The target was a DUF167 domain-containing protein from Archaea: MDIADYIIDDKVRIKVIPNSSRTELVDDNRLKLYLKAVPEKNKANMQIITFFKKKFNRKVLIKSGLKSREKVLLVIPQSKSI

The starting binder was a nanobody of 121 residues: QVQLQESGGGLVQPGGSLRLSCAASGRTFSITSMSWFRQAPGKEREFVATAYVAIDLTFYADSVQGRFTVSRDNAKNTVYLQMNSLKPEDTAVYYCAILDELRPSGAMDYWGQGTQVTVSS

Here is the predicted structure of the unmutated complex.
């Protein structure tokens, strides 16, 4: 999956599916992020941020939906190297 | 709609400490997170730390992990950055920034004017 295709105006919109057997981002009519996290919001939110950094080397912040399965993520622009 | 004012910058010796503050005023009820960024001369602005408003979650850049601590005073709509064990490479203008869940913008929704931190002998 090329995550750049889903970044619109520096944002990614996802639905979180907690209590999964796997951590995986799937395009199934929309982006769904499956997480192993229990339904505790702090753990799920941390797993999202960690996942995007590990999987895509992208720093994200949760712009909206801190307490919701419907989240909007802001992608922090990466510095260019020379 | 939201105004941000940084303070607490200054000149400090290597190994020293500073505490930055950022007070938010105006329409603050929909702020999701308060963040710190920094920009050294000739470099692009880089992420430093974030504290979320509604949950106890903080997040740090690798370069500052273990040395910097971000915290909040919700009653004052203020975020703090405690900077310990400062190094010359921490020299930068430090900016406060916020996300507001009601704004549709593509970047950080509001930025402060910045406060200078200089780490030098």
């Amino acid at each position: 999956m090329d995550i750049a295709d889903y970044i619109i105006d520096d944002k990614v919109r996802i639905k979180v599916i907690p209590n999964s057997s796997r951590t995986e981002l799937v395009d199934d009519n929309r982006l769904k992020l499956y997480l192993k996290a229990v339904p505790e919001k702090n753990k799920a939110n941390m797993q999202i941020i960690t996942f995007f950094k590990k999987k895509f080397n992208r720093k994200v912040l949760i712009k909206s939906g801190l307490k919701s399965r419907e989240k909007v993520l802001l992608v922090i622009p990466q510095s260019k190297s020379i | 709609q939201v105004q941000l004012q940084e303070s607490g910058g200054g000149l400090v010796q290597p190994g020293g400490s500073l505490r930055l503050s950022c007070a938010a005023s105006g329409r603050t009820f929909s702020i999701t997170s308060m963040s710190w960024f920094r920009q050294a001369p000739g470099k692009e602005r880089e992420f430093v730390a974030t504290a979320y408003v509604a949950i106890d979650l903080t997040f740090y850049a690798d370069s500052v992990q273990g040395r910097f601590t971000v915290s909040r005073d919700n009653a004052k709509n203020t975020v703090y950055l405690q900077m310990n064990s400062l190094k010359p490479e921490d020299t930068a203008v430090y900016y406060c920034a916020i996300l507001d869940e009601l704004r549709p913008s593509g970047a950080m929704d509001y930025w402060g004017q910045g406060t200078q931190v200089t780490v030098s002998s």

The site ran along the target's strand from V60 to S64 and into the loop carrying L66, flanked by a helix bearing M46 and I49 and by residues D9 to K11. Target K63 sat at its center, hydrogen-bonded to binder T32 in CDR1 and salt-bridged to D109 in CDR3. Numbering here is sequential along each chain, with no antibody scheme. Nothing was made or assayed, so every structure and outcome was computed. Each mutant was compared with the parent sequence, the best design up to that point.

As for G106→P, the binder was predicted to end up binding worse. This CDR3 glycine had grazed target D9, D10, K11 and L74, and with proline the binder could not be placed reliably. Proline restricts the backbone, which may have disturbed the loop.

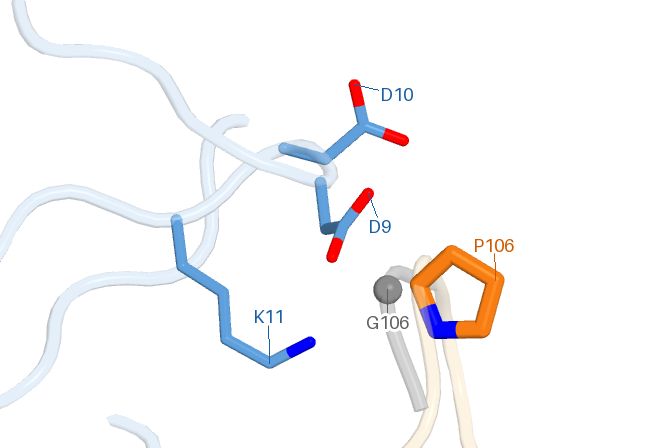
G106→P near target D9, D10 and K11, with the old side chain in gray, the new one in orange and target residues in blue. In every panel, a dashed line is a polar contact in that particular model; the text counts only contacts that most of the models share.

In this binder, A54→D + D100→E + G106→V + A107→G boosted predicted binding. The new valine rested against target D9, where glycine had only brushed it, and G107 lay lightly along D9 to K11 and L74. Binder position 54 stayed peripheral, and E100 kept the backbone hydrogen bond to target K63. No single swap could be credited, and all four entered the parent sequence.

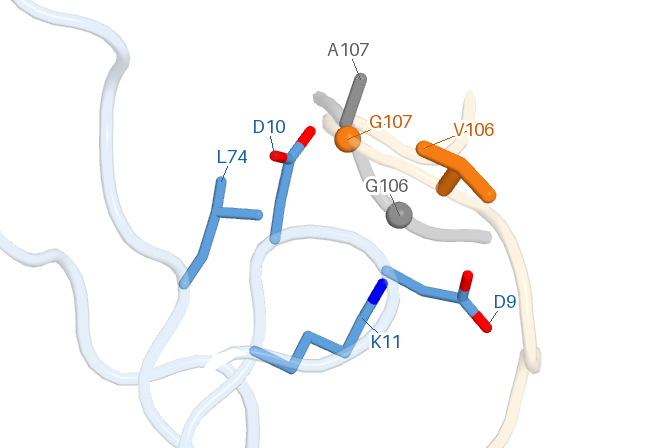
G106→V and A107→G with target D9, D10, K11 and L74.

I55→V + L99→F + V106→D + G107→A was computed to be strongly unfavorable for binding, leaving no dependable pose. Binder I55 had touched target N42 and L66, while L99 had nestled among L61, K63 and L74. Phenylalanine may have crowded that space, and an aspartate at 106 could have been repelled by target D9 and D10.

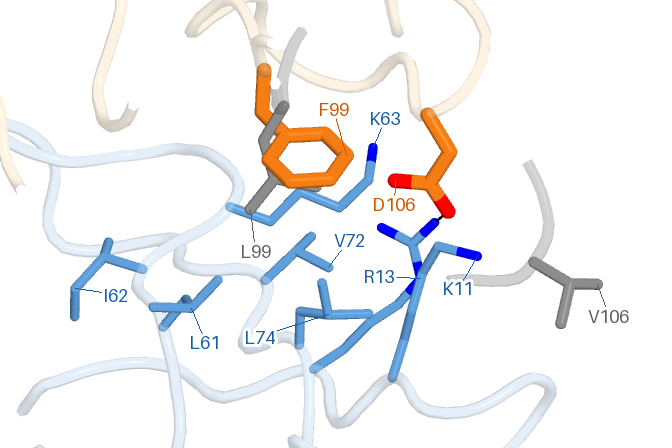
L99→F and V106→D with target K11, L61, K63 and L74.

The predicted effect of V106→I + G107→I on binding was sharply negative. The parent's valine and glycine lay beside target D9, and the mutant had no trustworthy placement. Two adjacent isoleucines may have been too bulky for that stretch of CDR3.

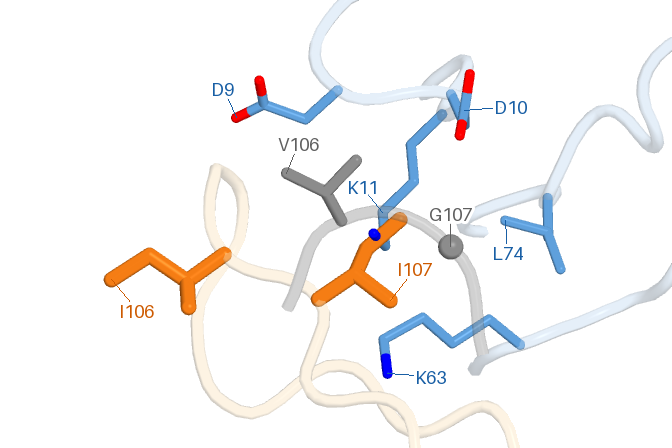
V106→I and G107→I overlaid on the parent's pose, near target D9, D10, K11 and L74.

With T32→E + D54→Y + I55→S + E101→Y, the binder ended up far worse in predicted binding, and its position became uncertain. The swaps replaced the threonine bonded to target K63's backbone, the isoleucine against N42 and L66, and the glutamate against S64. With all three CDRs changed, the cause could not be singled out.

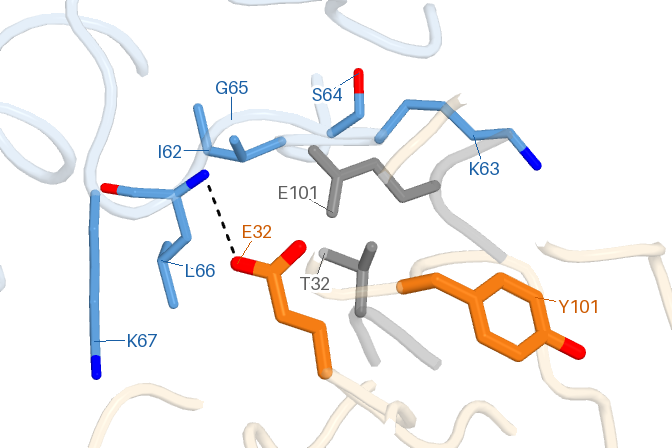
T32→E and E101→Y along target I62 to K67.

R103→L + D109→G greatly reduced modelled binding, and no convincing complex emerged. Both binder residues had held target K63, R103 through its backbone and D109 through a salt bridge. Glycine could not supply that charge pairing, a plausible cost, although the leucine may have contributed too.

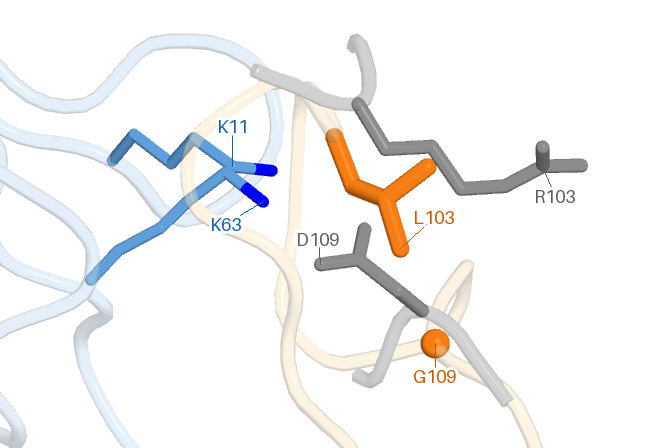
R103→L and D109→G overlaid on the parent's pose, with target K11 and K63.

T32→D was highly unfavorable for predicted binding, and by itself left the pose in doubt. Threonine had hydrogen-bonded to the backbone of target K63 and leaned against K63 and L66. Its hydroxyl can donate a hydrogen bond and its methyl suits a leucine neighbor. Aspartate offered neither, and the nearby lysine apparently did not compensate.

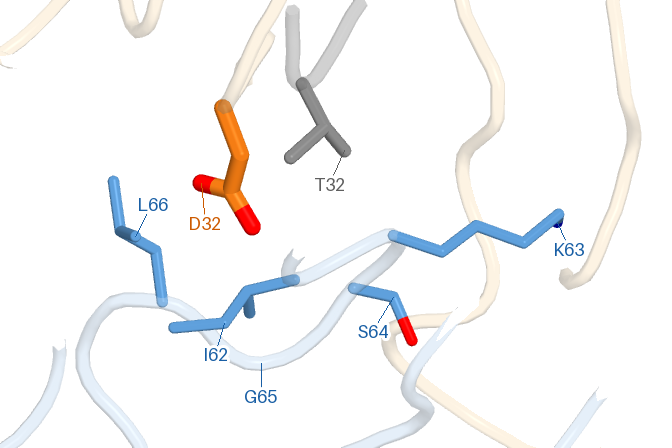
T32→D beside target I62, K63 and L66.

The effect of L99→F + R103→N + S105→Y + V106→D on binding was computed to be severely negative, with no reliable arrangement of the chains. In the parent, binder R103 and S105 made backbone hydrogen bonds to target K63 and K11, which depend on the loop's shape. The L99 and V106 swaps had appeared together before, so they remained suspects, still unseparated.

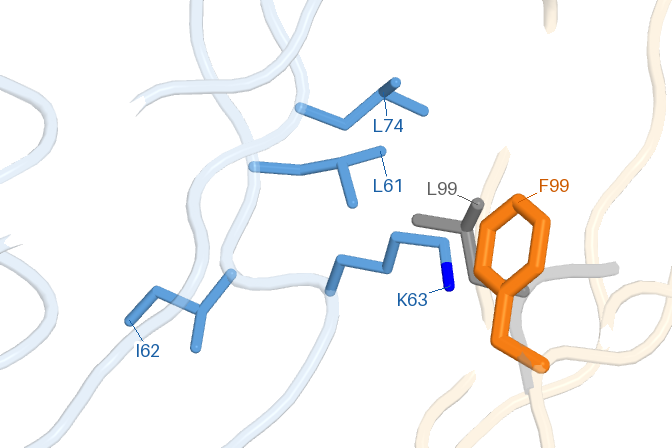
L99→F among target L61, I62, K63 and L74.

As for I55→H + F59→I, the binder was expected to bind better. In CDR2, histidine preserved the contacts with target N42 and L66 and reached N45, adding a hydrogen bond. Its ring plausibly suited a spot where a leucine meets asparagines. The smaller I59 still touched target I49 but gave up phenylalanine's contacts with K59 and L61. Both swaps were carried forward.

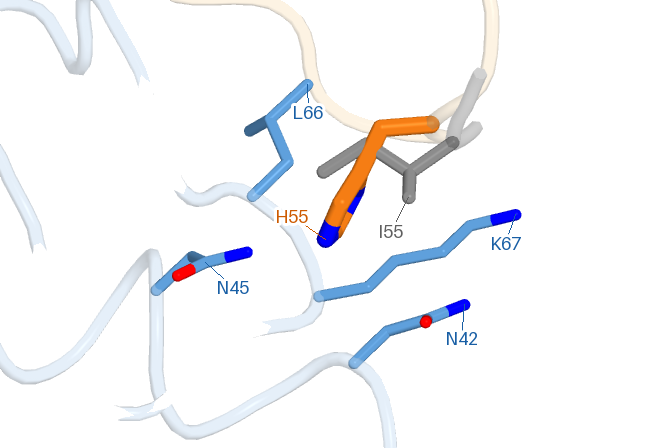
I55→H with target N42, N45, L66 and K67.

R103→D cut predicted binding steeply. The backbone hydrogen bond to target K63 survived, but binder T32 lost its own bond to K63 and its contact with L66, and V106 left D9. Gains elsewhere, including a salt bridge from binder D62 to target K53, did not make up the difference. The arginine may have helped position CDR3, though the contacts did not show how.

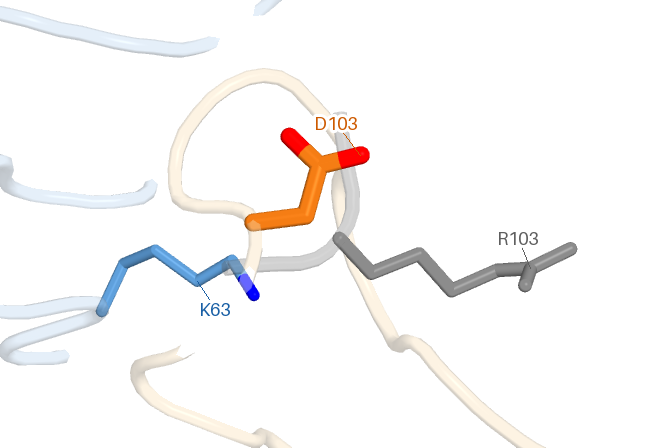
R103→D beside target K63.

I59→Q was favorable for binding in the prediction. Glutamine still lay against target I49 and added a hydrogen bond to the backbone of V60. The position seemed to suit a side chain long enough to cover the isoleucine, with a polar tip for the strand's edge. This mutant became the parent sequence.

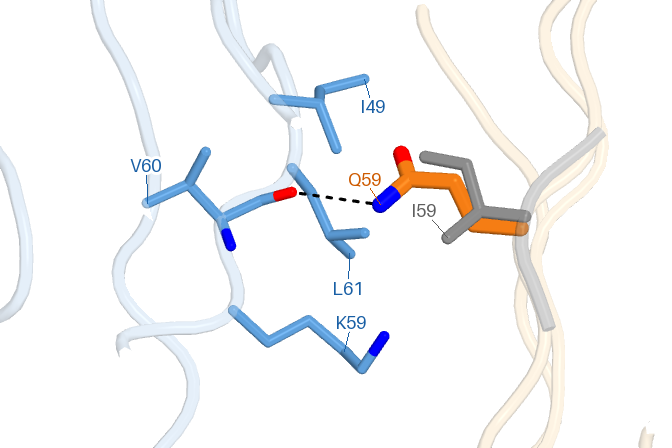
I59→Q with target I49, K59, V60 and L61.

The modelled effect of Y52→V + L57→G + G107→Y + D109→W was strongly negative, and the binder found no clear seat. Binder Y52 had bonded to the backbone of target I62 and covered I62 and L66, while L57 had covered M46 and I49. The mutant trimmed both, added bulky rings to CDR3 and removed the charge partner of K63. Any of these could have mattered.

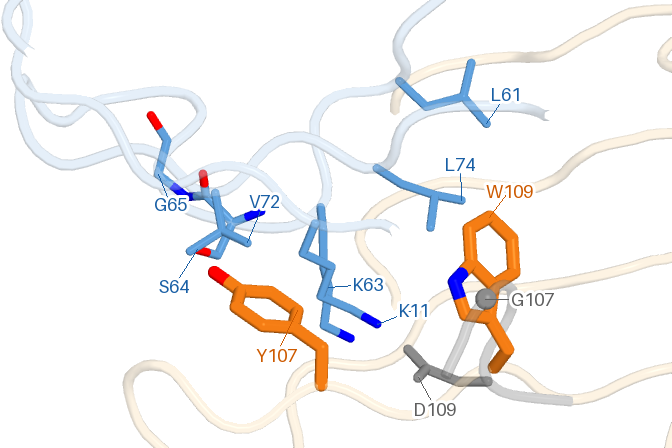
G107→Y and D109→W overlaid on the parent's pose, near target K11, L61, K63 and L74.

With T32→K + S35→R + R103→P + S105→T, the binder was predicted to bind far worse, with no credible pose. Long, positive side chains replaced the threonine against target K63 and a serine that had skimmed L61. Crowding or repulsion was possible there, and proline may have reshaped the CDR3 backbone that bonded to K63 and K11.

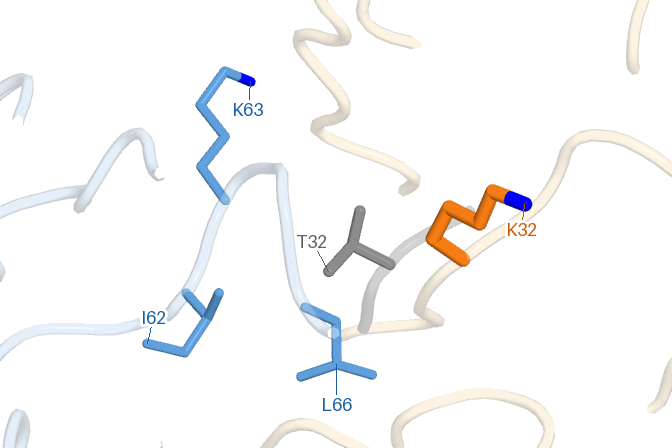
T32→K beside target I62, K63 and L66.

S35→A + Y52→T + E101→D + G107→H lowered computed binding substantially. The pose shifted, and binder positions 35, 52 and 107 had no lasting contact with the target. E101 had touched target S64 and bonded to the backbone of G65, whereas the shorter aspartate only grazed K63. Binder T32 also let go of K63 and L66, and new contacts with N45, L61 and L74 apparently could not compensate.

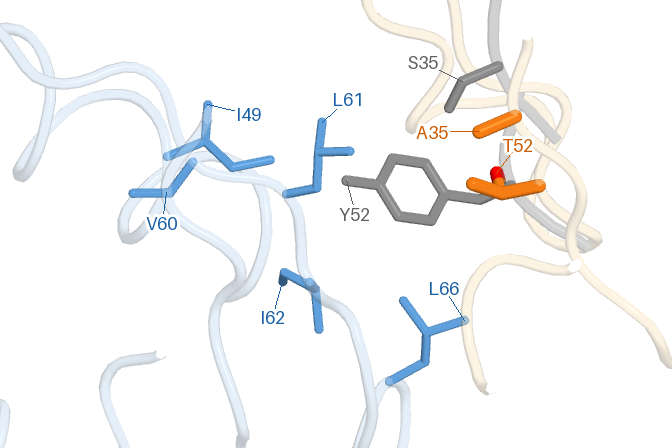
Y52→T and S35→A with target I49, L61, I62 and L66.

Q59→K was predicted to be very unfavorable for binding. Lysine still reached target I49, but the hydrogen bond to V60 disappeared. Binder F47 also lost touch with the target's own K59, and H55 no longer rested against N45. Because isoleucine had served without the V60 bond, the added positive charge near target K59 may have been part of the problem.

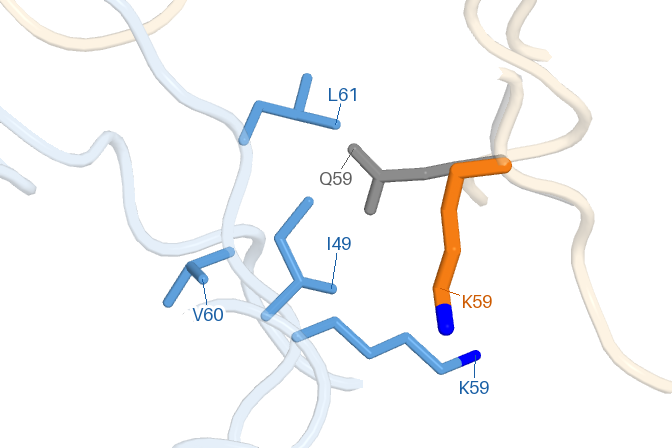
Q59→K in the binder, with target I49, K59, V60 and L61.

The predicted effect of Y52→M + P104→N on binding was roughly neutral. Methionine stayed against target I62 but lost tyrosine's hydrogen bond and its contact with L66, while binder T32 picked up a bond to the I62 backbone. Binder H55 parted from target N45, and F47 from L61. Position 104 made no stable contact either way. The contacts did not fully explain why these losses cost so little, and the parent sequence stayed.

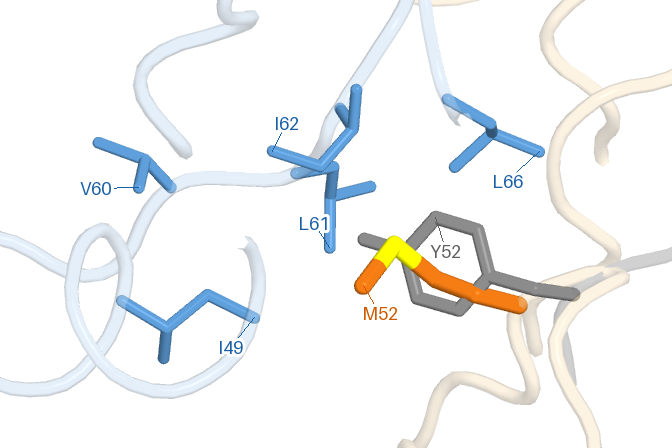
Y52→M with target V60, L61, I62 and L66.

With Y52→N + V53→F + L99→M + D109→G, the binder ended up much weaker in the prediction and could not be positioned with confidence. Binder V53 had only skirted target L66, but the other swaps altered the cover over I62, the leucine among L61, K63 and L74, and the salt bridge to K63. Their separate costs remained unknown.

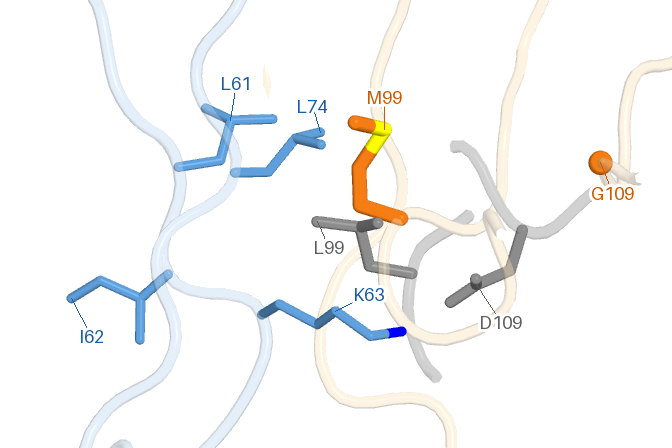
L99→M and D109→G overlaid on the parent's pose, with target L61, K63 and L74.

The best design overall carried A54→D + I55→H + F59→Q + D100→E + G106→V + A107→G. It was predicted to bind far better than the start, with a confidently modelled interface: QVQLQESGGGLVQPGGSLRLSCAASGRTFSITSMSWFRQAPGKEREFVATAYVDHDLTQYADSVQGRFTVSRDNAKNTVYLQMNSLKPEDTAVYYCAILEELRPSVGMDYWGQGTQVTVSS

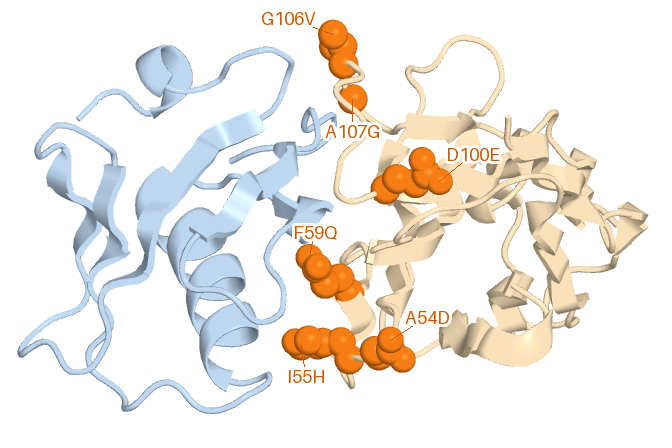
The final complex, with the target in pale blue, the binder in pale orange and side chains that differ from the start as orange spheres.

So what did this target want? The predictions favored a binder that surrounded target K63, with threonine at binder position 32, aspartate at 109, and a CDR3 backbone bonding through positions 100 and 103. Around that, they favored nonpolar cover: binder F47, L99 and M108 over target L61, L57 over M46 and I49, and a sizeable side chain at 52 over I62, either tyrosine or apparently methionine. Several of these preferences rested on contacts or combined swaps alone.

Toward the edges, the predictions favored polar groups that could reach a partner, with binder H55 bonding to target N42 and N45, Q59 to the V60 backbone, and E101 to the G65 backbone. Of these, only the glutamine was tested alone. Beside target D9, they favored valine at binder position 106 followed by glycine.

The clearest things to avoid were aspartate at binder positions 32 or 103, lysine at 59 and proline at 106, each predicted to weaken binding by itself. Combined swaps also argued, less firmly, against bulk at 107, a short side chain at 52, replacing L99 and giving up the negative charge at 109.